# Mutational analysis of a minibinder against the phosphatase SixA

The starting design was a 79-residue minibinder that laid its β-strands against the phosphohistidine phosphatase SixA from the Terrabacteria group.

Target sequence: MRLYLLRHGKAEERAAWHGDDASRPLTAAGEEEVRREAEALHALGLAPDVIVTSPLARARRTAEIVSAGLGLEGRLVEDARLAPGFDVARLEQLAAAHGAPESLMVVGHEPDFSETIGALIGGGDVAMRKGGLARVDVTGFVAGGGRLVWLLPPSLLQGR

Starting design: MDNYRVNEVLLFESVEINGKKYYFAIYRVTDLEDGKLKIMFAYFSNESNGFEPVELFPADTSVEEARERGLAALRELLR

A model of the two together, with the target as the first chain:
């Protein structure tokens, strides 16, 4: 299975947000960065069979922007398994619940995604950049059952 | 990429070569044959649906040097 793990975009600072954490939104700058990322992903030809998002507002909005930029709005669904506390066991359940697709995008949170990747690749030294996309090729939901193929930052980096 | 594990992305940019836009990345990777860290310049190939290595550098190579030399190698590859 080709697995794409997408972190939500830049959200309002937790300390400055007075509402419920689940409702904490993307910043305007965060939305713009996600739009630019969606353009790059479209240019790379990414077309996941299913896009599954955390129900938290910042993740859902990220997934909405990316699915729209890919022309894949009809493939976007919500699943509470992607809320904070996501791990390899929840990934396996989520993949099965959505038809075990050949390619799956999940939109969610740190540190869950870095920890899930680390578990899948057998605990190797992985320094996942904040606000990025990872591709992991999964042959089994066990330690060493995944290979980290590549990483992308949340937006294009200029030089250096 | 089968012989490497990506540890970190150091750069992700686009470049125009012969009127076509290409995406490239500079990775810190573990070479699975010798277990050593290296710097990799790779470009996204629509044919393979993934990043293809273009050039490898010693682990202490600067991002600027890897970018300059990697782009020169990519332009030659795409001739």
């Amino acid at each position: 299975m080709r697995l794409y793990l997408l972190r939500h975009g830049k959200a309002e600072e937790r300390a400055a947000w007075h509402g419920d954490d689940a409702s904490r939104p993307l910043t305007a700058a965060g939305e713009e960065e996600v739009r630019r990322e969606a353009e790059a992903l479209h240019a790379l030809g990414l077309a996941p069979d299913v896009i599954v998002t955390s129900p938290l507002a910042r993740a859902r909005r990220t997934a909405e922007i990316v699915s729209a930029g890919l022309g894949l709005e009809g493939r976007l669904v919500e699943d509470a398994r992607l809320a904070p506390g996501f791990d390899v066991a929840r990934l396996e359940q989520l993949a099965a619940a959505h038809g075990a697709p050949e390619s799956l995008m999940v939109v969610g949170h740190e540190p869950d995604f870095s920890e899930t990747i680390g578990a899948l690749i057998g605990g190797g030294d992985v320094a996942m950049r904040k606000g990025g996309l990872a591709r992991v090729d999964v042959t089994g939901f066990v330690a060493g059952g995944g290979r980290l193929v590549w990483l992308l930052p949340p937006s294009l980096l200029q030089g250096r | 990429m089968d012989n490497y594990r990506v540890n970190e992305v150091l750069l992700f940019e686009s470049v125009e070569i012969n009127g076509k836009k290409y995406y490239f990345a500079i990775y810190r990777v573990t070479d699975l044959e010798d277990g050593k860290l290296k710097i990799m310049f790779a470009y996204f190939s629509n044919e393979s649906n993934g990043f293809e290595p273009v050039e490898l550098f010693p682990a202490d190579t600067s991002v600027e040097e890897a970018r300059e030399r990697g782009l020169a190698a990519l332009r030659e590859l795409l001739r």

The binder's first strand ran along the target's C-terminal region, with Val6, Val9 and Phe12 against a hydrophobic stretch that included target Leu151, Leu152 and Pro153. Binder Tyr23 and Phe44 met the target helix carrying Leu44, and binder Phe51 covered target Trp150 and Leu152. Backbone hydrogen bonds and salt bridges to target arginines completed the interface. All structures and binding effects described here came from computation rather than experiment. Each mutant was compared with its parent, the best design up to that point.

## E8K

E8K reversed the charge of binder Glu8, which formed a salt bridge with target Arg129. The mutant ranked worse and could not be placed reliably on the target. Lysine probably turned an attraction to the arginine into a repulsion.

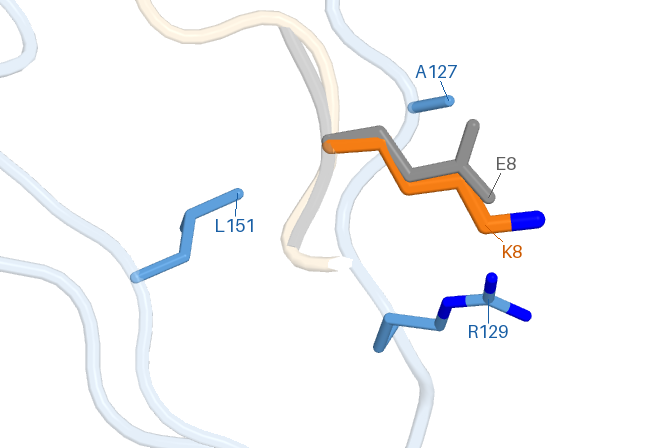
E8K overlaid on the parent's pose, with the old side chain gray, the new one orange and target Ala127, Arg129 and Leu151 blue. Only one of the repeated predictions is pictured each time, with dashes for its possible hydrogen bonds; a bond that most other predictions lack is treated as absent in the text.

## F12M+Y23V

Two binder aromatics were replaced: Phe12, which touched target Ala40, Leu152, Pro153 and Leu156, and Tyr23, which touched target Ala40, Ala43, Leu44 and Leu156. The pair ranked worse, with no dependable binding mode. Flexible methionine and small valine may have covered this hydrophobic surface less well than the rings.

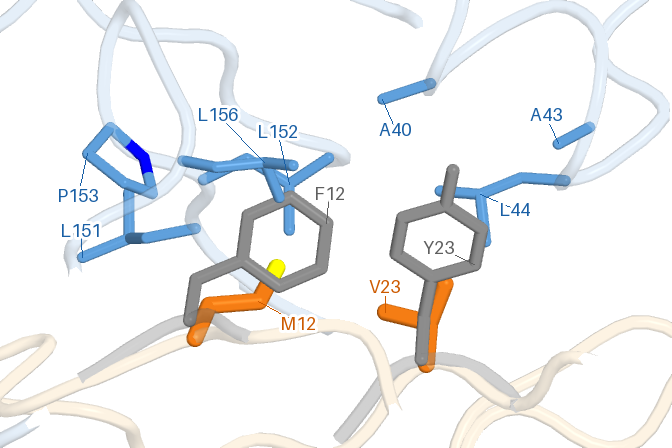
F12M+Y23V on the parent's pose, near target Ala40, Leu44 and Leu152.

## V6I

V6I added a methyl group to binder Val6, which rested against target Leu151. This mutant ranked better and became the parent. Ile6 reached target Leu148 and Trp150 as well, and the extra buried surface probably outweighed a lost contact between binder Glu13 and target Gln158.

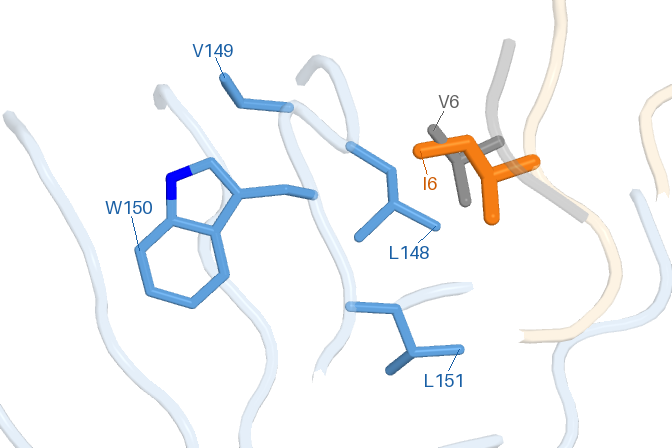
V6I beside target Leu148, Trp150 and Leu151.

## N7K+G50E

Binder Asn7, hydrogen-bonded to the backbone of target Asp125 and Ala127, became lysine, while Gly50, which only grazed target Trp150, became glutamate. The mutant ranked far better, and both mutations were kept. Lys7 retained only the backbone bond to Ala127. Glu50 lay against target Val149 and formed a salt bridge with Arg147, despite the nearby negative charge of target Asp137. That bridge was a plausible source of the gain, although neither mutation was tested alone.

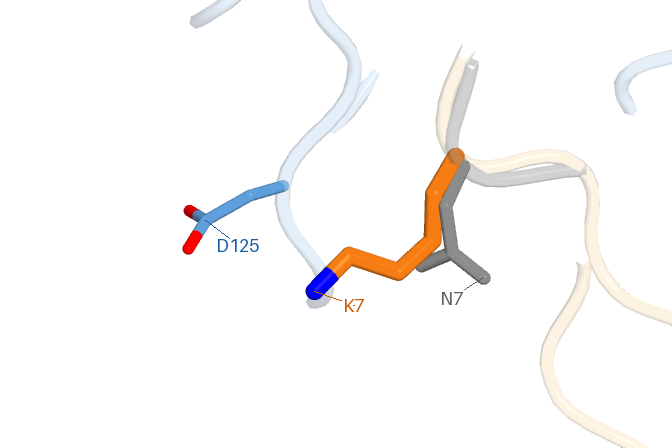
N7K beside target Asp125.

## D2A+K7Q+L10V+E50Y

This mutant replaced binder Glu50, the partner of target Arg147, along with Asp2, which brushed that arginine, Lys7, backbone-bonded to target Ala127, and Leu10, which had no lasting contact. It ranked worse. Gln7 kept the backbone bond, Val10 grazed target Leu157, and Tyr50 touched target Val149 and hydrogen-bonded to Asp137. Removing both acids near Arg147 may have cost more than the new bond returned.

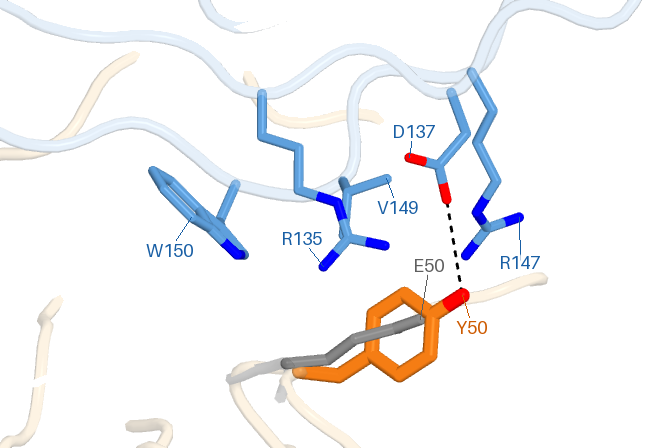
E50Y among target Asp137, Arg147 and Val149.

## E13S+Y23I

Serine replaced binder Glu13, which in this parent again touched target Gln158, and isoleucine replaced Tyr23, which lay on target Ala43 and Leu44. The result ranked far worse, and its position on the target was uncertain. Loss of the ring was a likely cause, though E13S could have contributed.

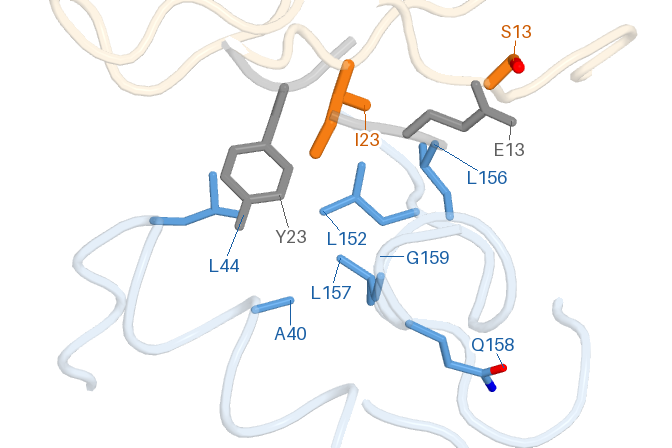
E13S+Y23I with target Ala40, Leu44 and Gln158.

## E50K

E50K alone reversed the charge that paired binder Glu50 with target Arg147. It ranked worse than the parent. Lys50 still touched target Val149 but set a positive charge beside Arg147, which now paired with binder Asp2. Since the Val149 contact survived, charge appeared to be what mattered.

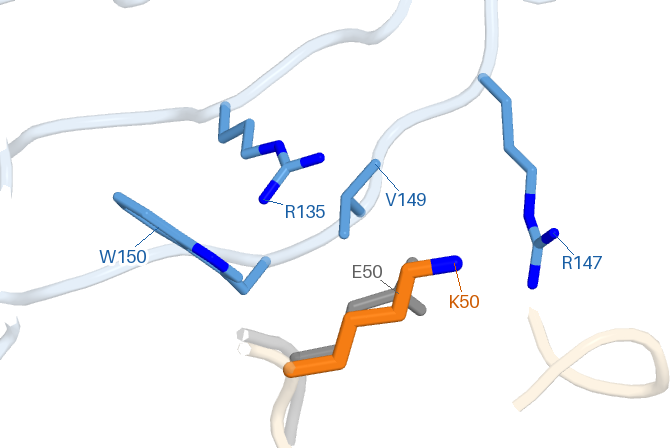
E50K near target Arg147 and Val149.

## N49M

Binder Asn49, whose backbone hydrogen-bonded to target Arg135, was changed to methionine. The ranking was essentially unchanged, and the parent was retained. Met49 kept that bond, added another from its backbone to target Trp150 and touched target Gly45, but these contacts brought no evident benefit.

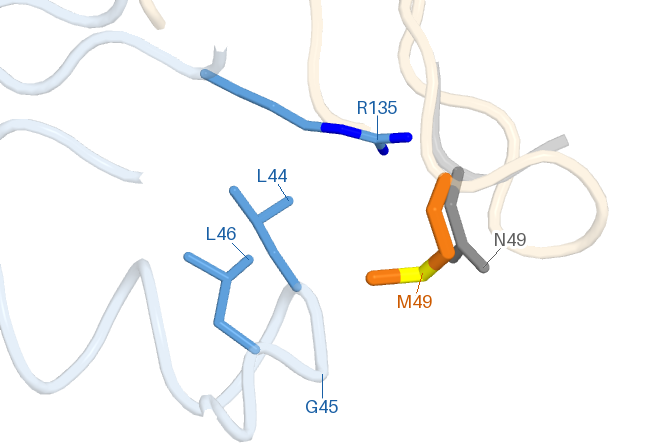
N49M beside target Gly45, Leu46 and Arg135.

## Y23L

Y23L exchanged the binder ring lying on target Ala43 and Leu44 for a branched aliphatic side chain. This single mutation ranked far worse and left no convincing complex. Together with the valine and isoleucine mutants, it suggested that hydrophobicity was insufficient here without tyrosine's reach or flat face.

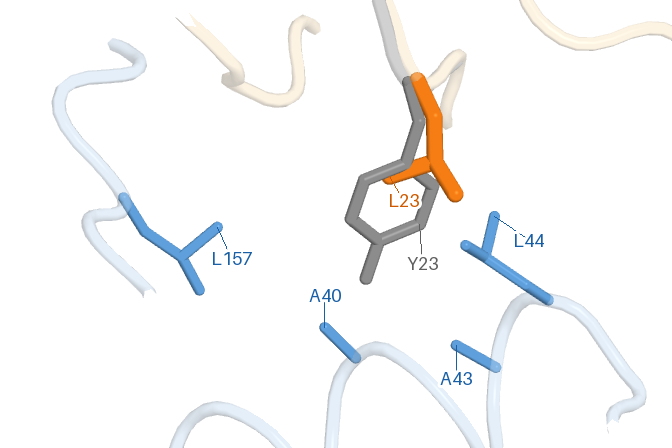
Y23L on the parent's pose, facing target Ala40, Ala43 and Leu44.

## E13P

Proline was introduced at binder Glu13, a first-strand residue in contact with target Gln158. The mutant ranked far worse, with no reliable placement. Proline lacks an amide hydrogen and restricts the backbone, so it may have distorted the strand next to binder Phe12.

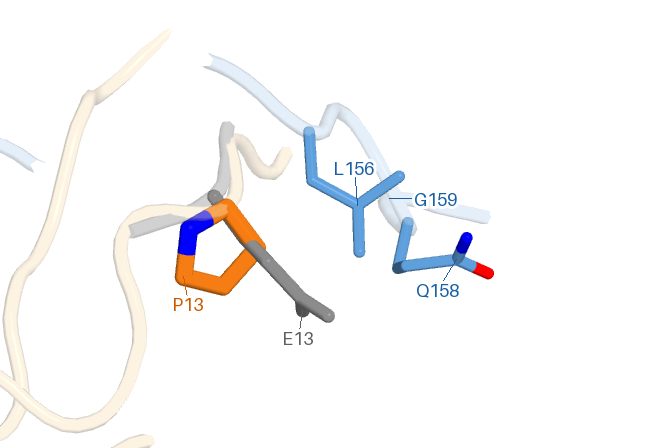
E13P on the parent's pose, near target Leu156, Gln158 and Gly159.

## E8L+V9I+E13K+Y27W

Of the binder residues replaced here, Glu8 now only skimmed target Ala127 and Leu151, and Glu13 touched target Gln158. Val9 sat against target Leu151, Leu152 and Pro153, while Tyr27 contacted Leu151 and hydrogen-bonded to its backbone. The combination ranked far worse and gave no trustworthy pose. Enlarging positions 9 and 27 may have crowded Leu151, but the loss of two acids could also have been responsible.

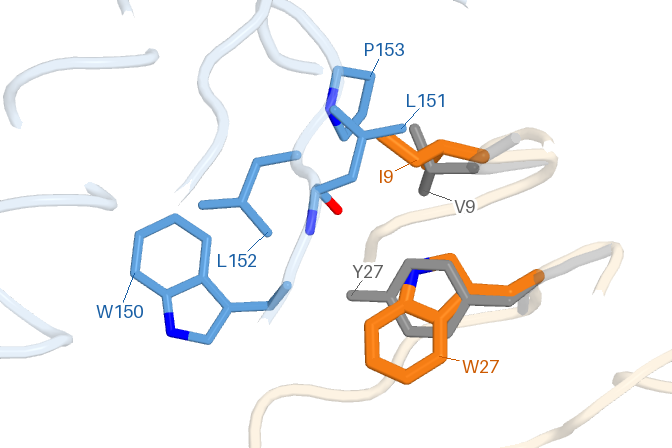
V9I+Y27W on the parent's pose, against target Leu151, Leu152 and Pro153.

## V9L+N49D

V9L enlarged the binder side chain facing target Leu151, Leu152 and Pro153, and N49D added a charge where the binder backbone bonded to target Arg135. Together they ranked far worse. No clear binding mode emerged; leucine may have been too bulky, or aspartate poorly suited to its surroundings.

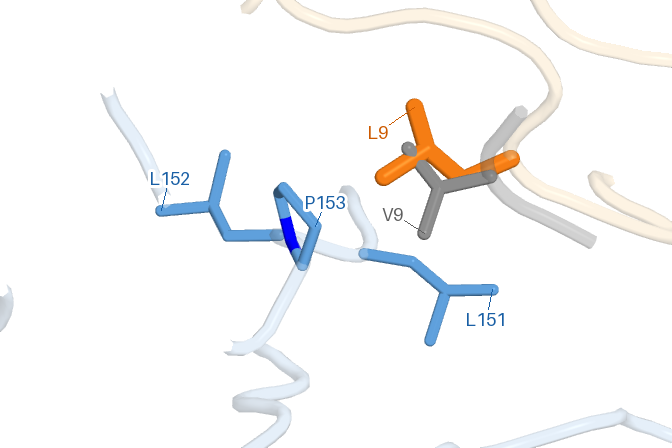
V9L beside target Leu151, Leu152 and Pro153.

## V9A+Y27N+F44W+N49M

Binder Val9 and Tyr27, both against target Leu151, were made smaller. Binder Phe44, on target Leu44, became tryptophan, and Asn49, bonded to target Arg135, became methionine. This mutant ranked far better and became the parent.

Ala9 preserved valine's contacts, and Asn27 kept the hydrogen bond to the Leu151 backbone. Trp44 spanned target Leu44, Leu46 and Trp150, Met49 touched target Gly45 and Leu46, and binder Phe12 gained target Leu44. Less bulk in one area and more in another may have let the sheet settle closer. No single mutation could be credited, and N49M alone had been neutral.

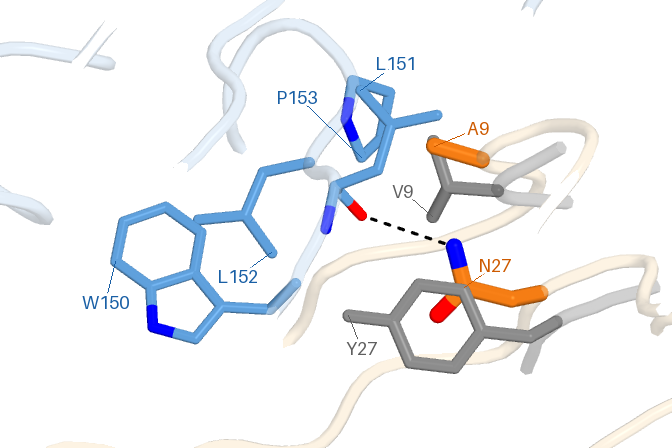
V9A+Y27N beside target Trp150, Leu151, Leu152 and Pro153.

## R5V+F51I

Valine replaced binder Arg5, hydrogen-bonded to the backbone of target Gly123, and isoleucine replaced Phe51, which covered target Trp150 and Leu152. The pair ranked far worse. Val5 made no persistent contact, Ile51 held only Trp150, and binder Glu50 lost target Arg147 and Val149. New contacts elsewhere, including binder Tyr23 with target Ala40, suggested a shift in seating that failed to compensate.

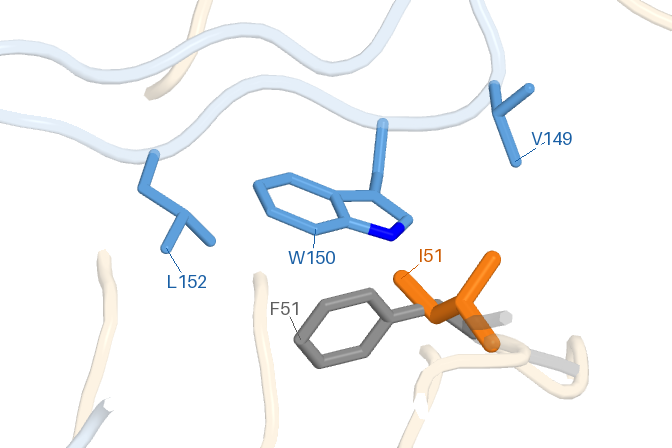
F51I near target Val149, Trp150 and Leu152.

## E13V+E50K

Two binder acids were mutated: Glu13, now in slight contact with target Leu157, and Glu50, paired with target Arg147. The mutant ranked worse. Val13 settled against Leu157, and binder Ser14 gained backbone bonds to target Leu157 and Gly159, but binder Arg5 lost its bond to target Gly123. Lys50 again faced Arg147, making the charge reversal the likeliest cause.

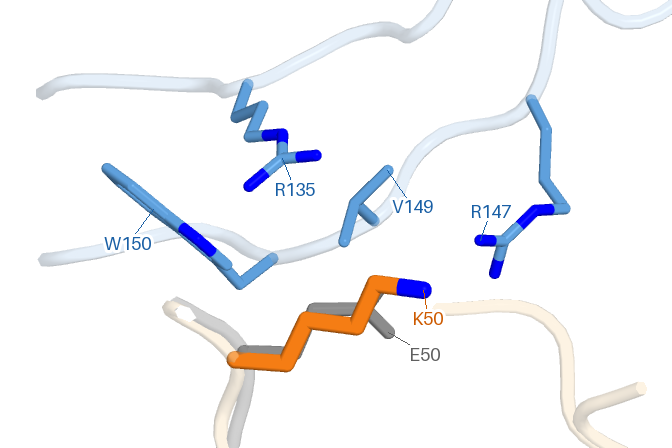
E50K with target Arg135, Arg147 and Val149.

## K7M+F12M+E50R+E64L

These mutations altered binder Lys7, backbone-bonded to target Ala127; Phe12, nestled among target Ala40, Leu44, Leu152, Pro153 and Ser155; Glu50, paired with target Arg147; and Glu64, a helix residue without stable target contact. The design ranked far worse and could not be positioned with confidence. Losing the ring and reversing the charge at position 50 were both plausible causes.

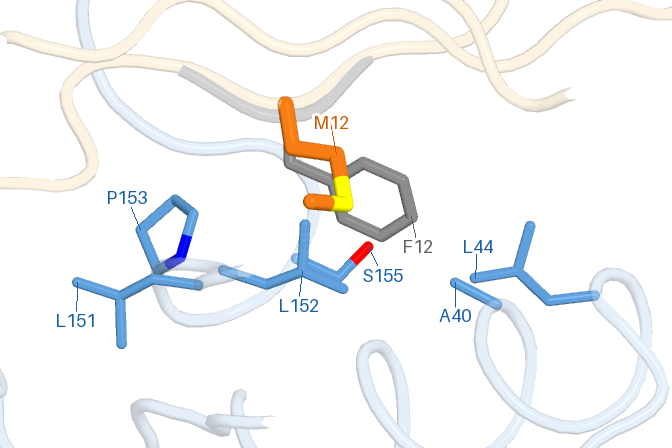
F12M on the parent's pose, among target Ala40, Leu44, Leu152 and Pro153.

## I6M+A9V+E50K+F51Y

The charge reversal opposite target Arg147 was combined with mutations of binder Ile6, Ala9 and Phe51, which together lined the target from Leu148 to Pro153. This set ranked far worse, leaving the pose unresolved. E50K had been unfavorable alone, and the other mutations may also have disturbed a close hydrophobic fit.

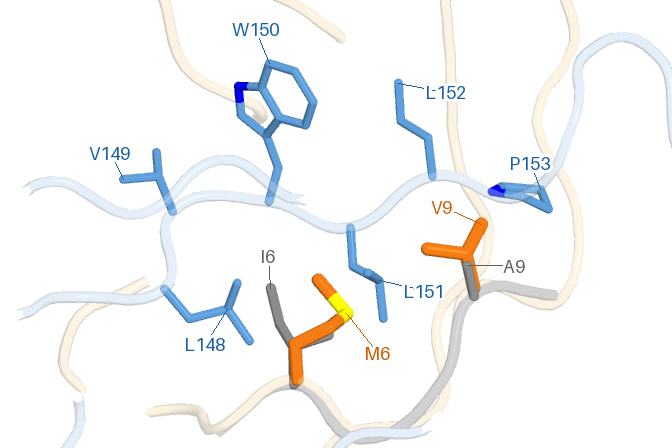
I6M+A9V on the parent's pose, along target Leu148, Leu151 and Pro153.

## I6M+L11V+F12D+V63Q

Here the binder residues replaced were Ile6, against target Leu148, Trp150 and Leu151; Leu11, against target Leu157; Phe12, between the target's helix and C-terminal region; and Val63, which made no sustained contact. The mutant ranked far worse, with no credible complex. Putting aspartate into the largely nonpolar site of Phe12 was probably the most costly change, though it was not isolated.

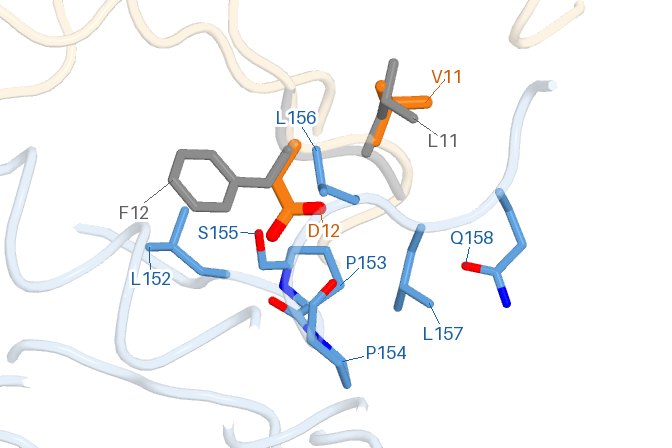
L11V+F12D on the parent's pose, near target Leu152, Pro153 and Leu157.

## The final design and the target's preferences

The best design was V6I+N7K+V9A+Y27N+F44W+N49M+G50E, which ranked far better than the start and had a confidently predicted interface.

Final sequence: MDNYRIKEALLFESVEINGKKYYFAINRVTDLEDGKLKIMFAYWSNESMEFEPVELFPADTSVEEARERGLAALRELLR

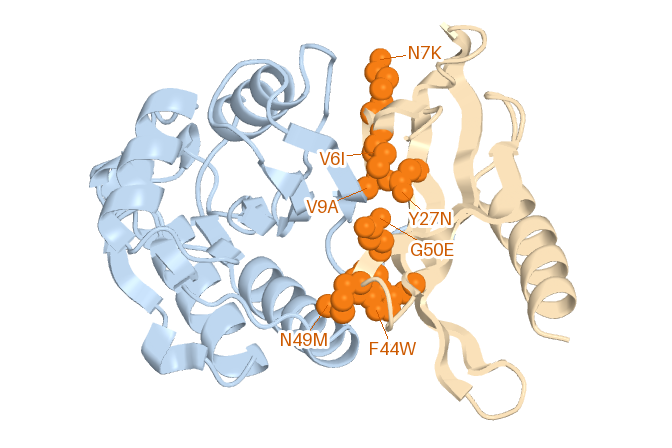
The final complex, with the target pale blue, the binder pale orange and side chains that differ from the start as orange spheres.

The predictions favored a binder sheet covering the hydrophobic surface between the target's Ala40–Leu46 and Leu148–Pro153 segments. On the binder, isoleucine was preferred to valine at position 6, and aromatic rings were retained at 12, 23 and 51, with the most direct evidence for Tyr23. Small Ala9 and Asn27 were favored as a set with larger Trp44 and Met49.

Around this core, the predictions favored an acid at binder position 50, facing target Arg147 together with binder Asp2. Binder residues 5, 7 and 27 supplied hydrogen bonds to the target backbone. The changes to avoid for predicted binding were positive charges at 8 or 50, an aliphatic residue at 23 and proline at 13. Mutants that enlarged position 9 or replaced Phe12 or Phe51 also ranked worse, although these changes were only ever tested alongside others.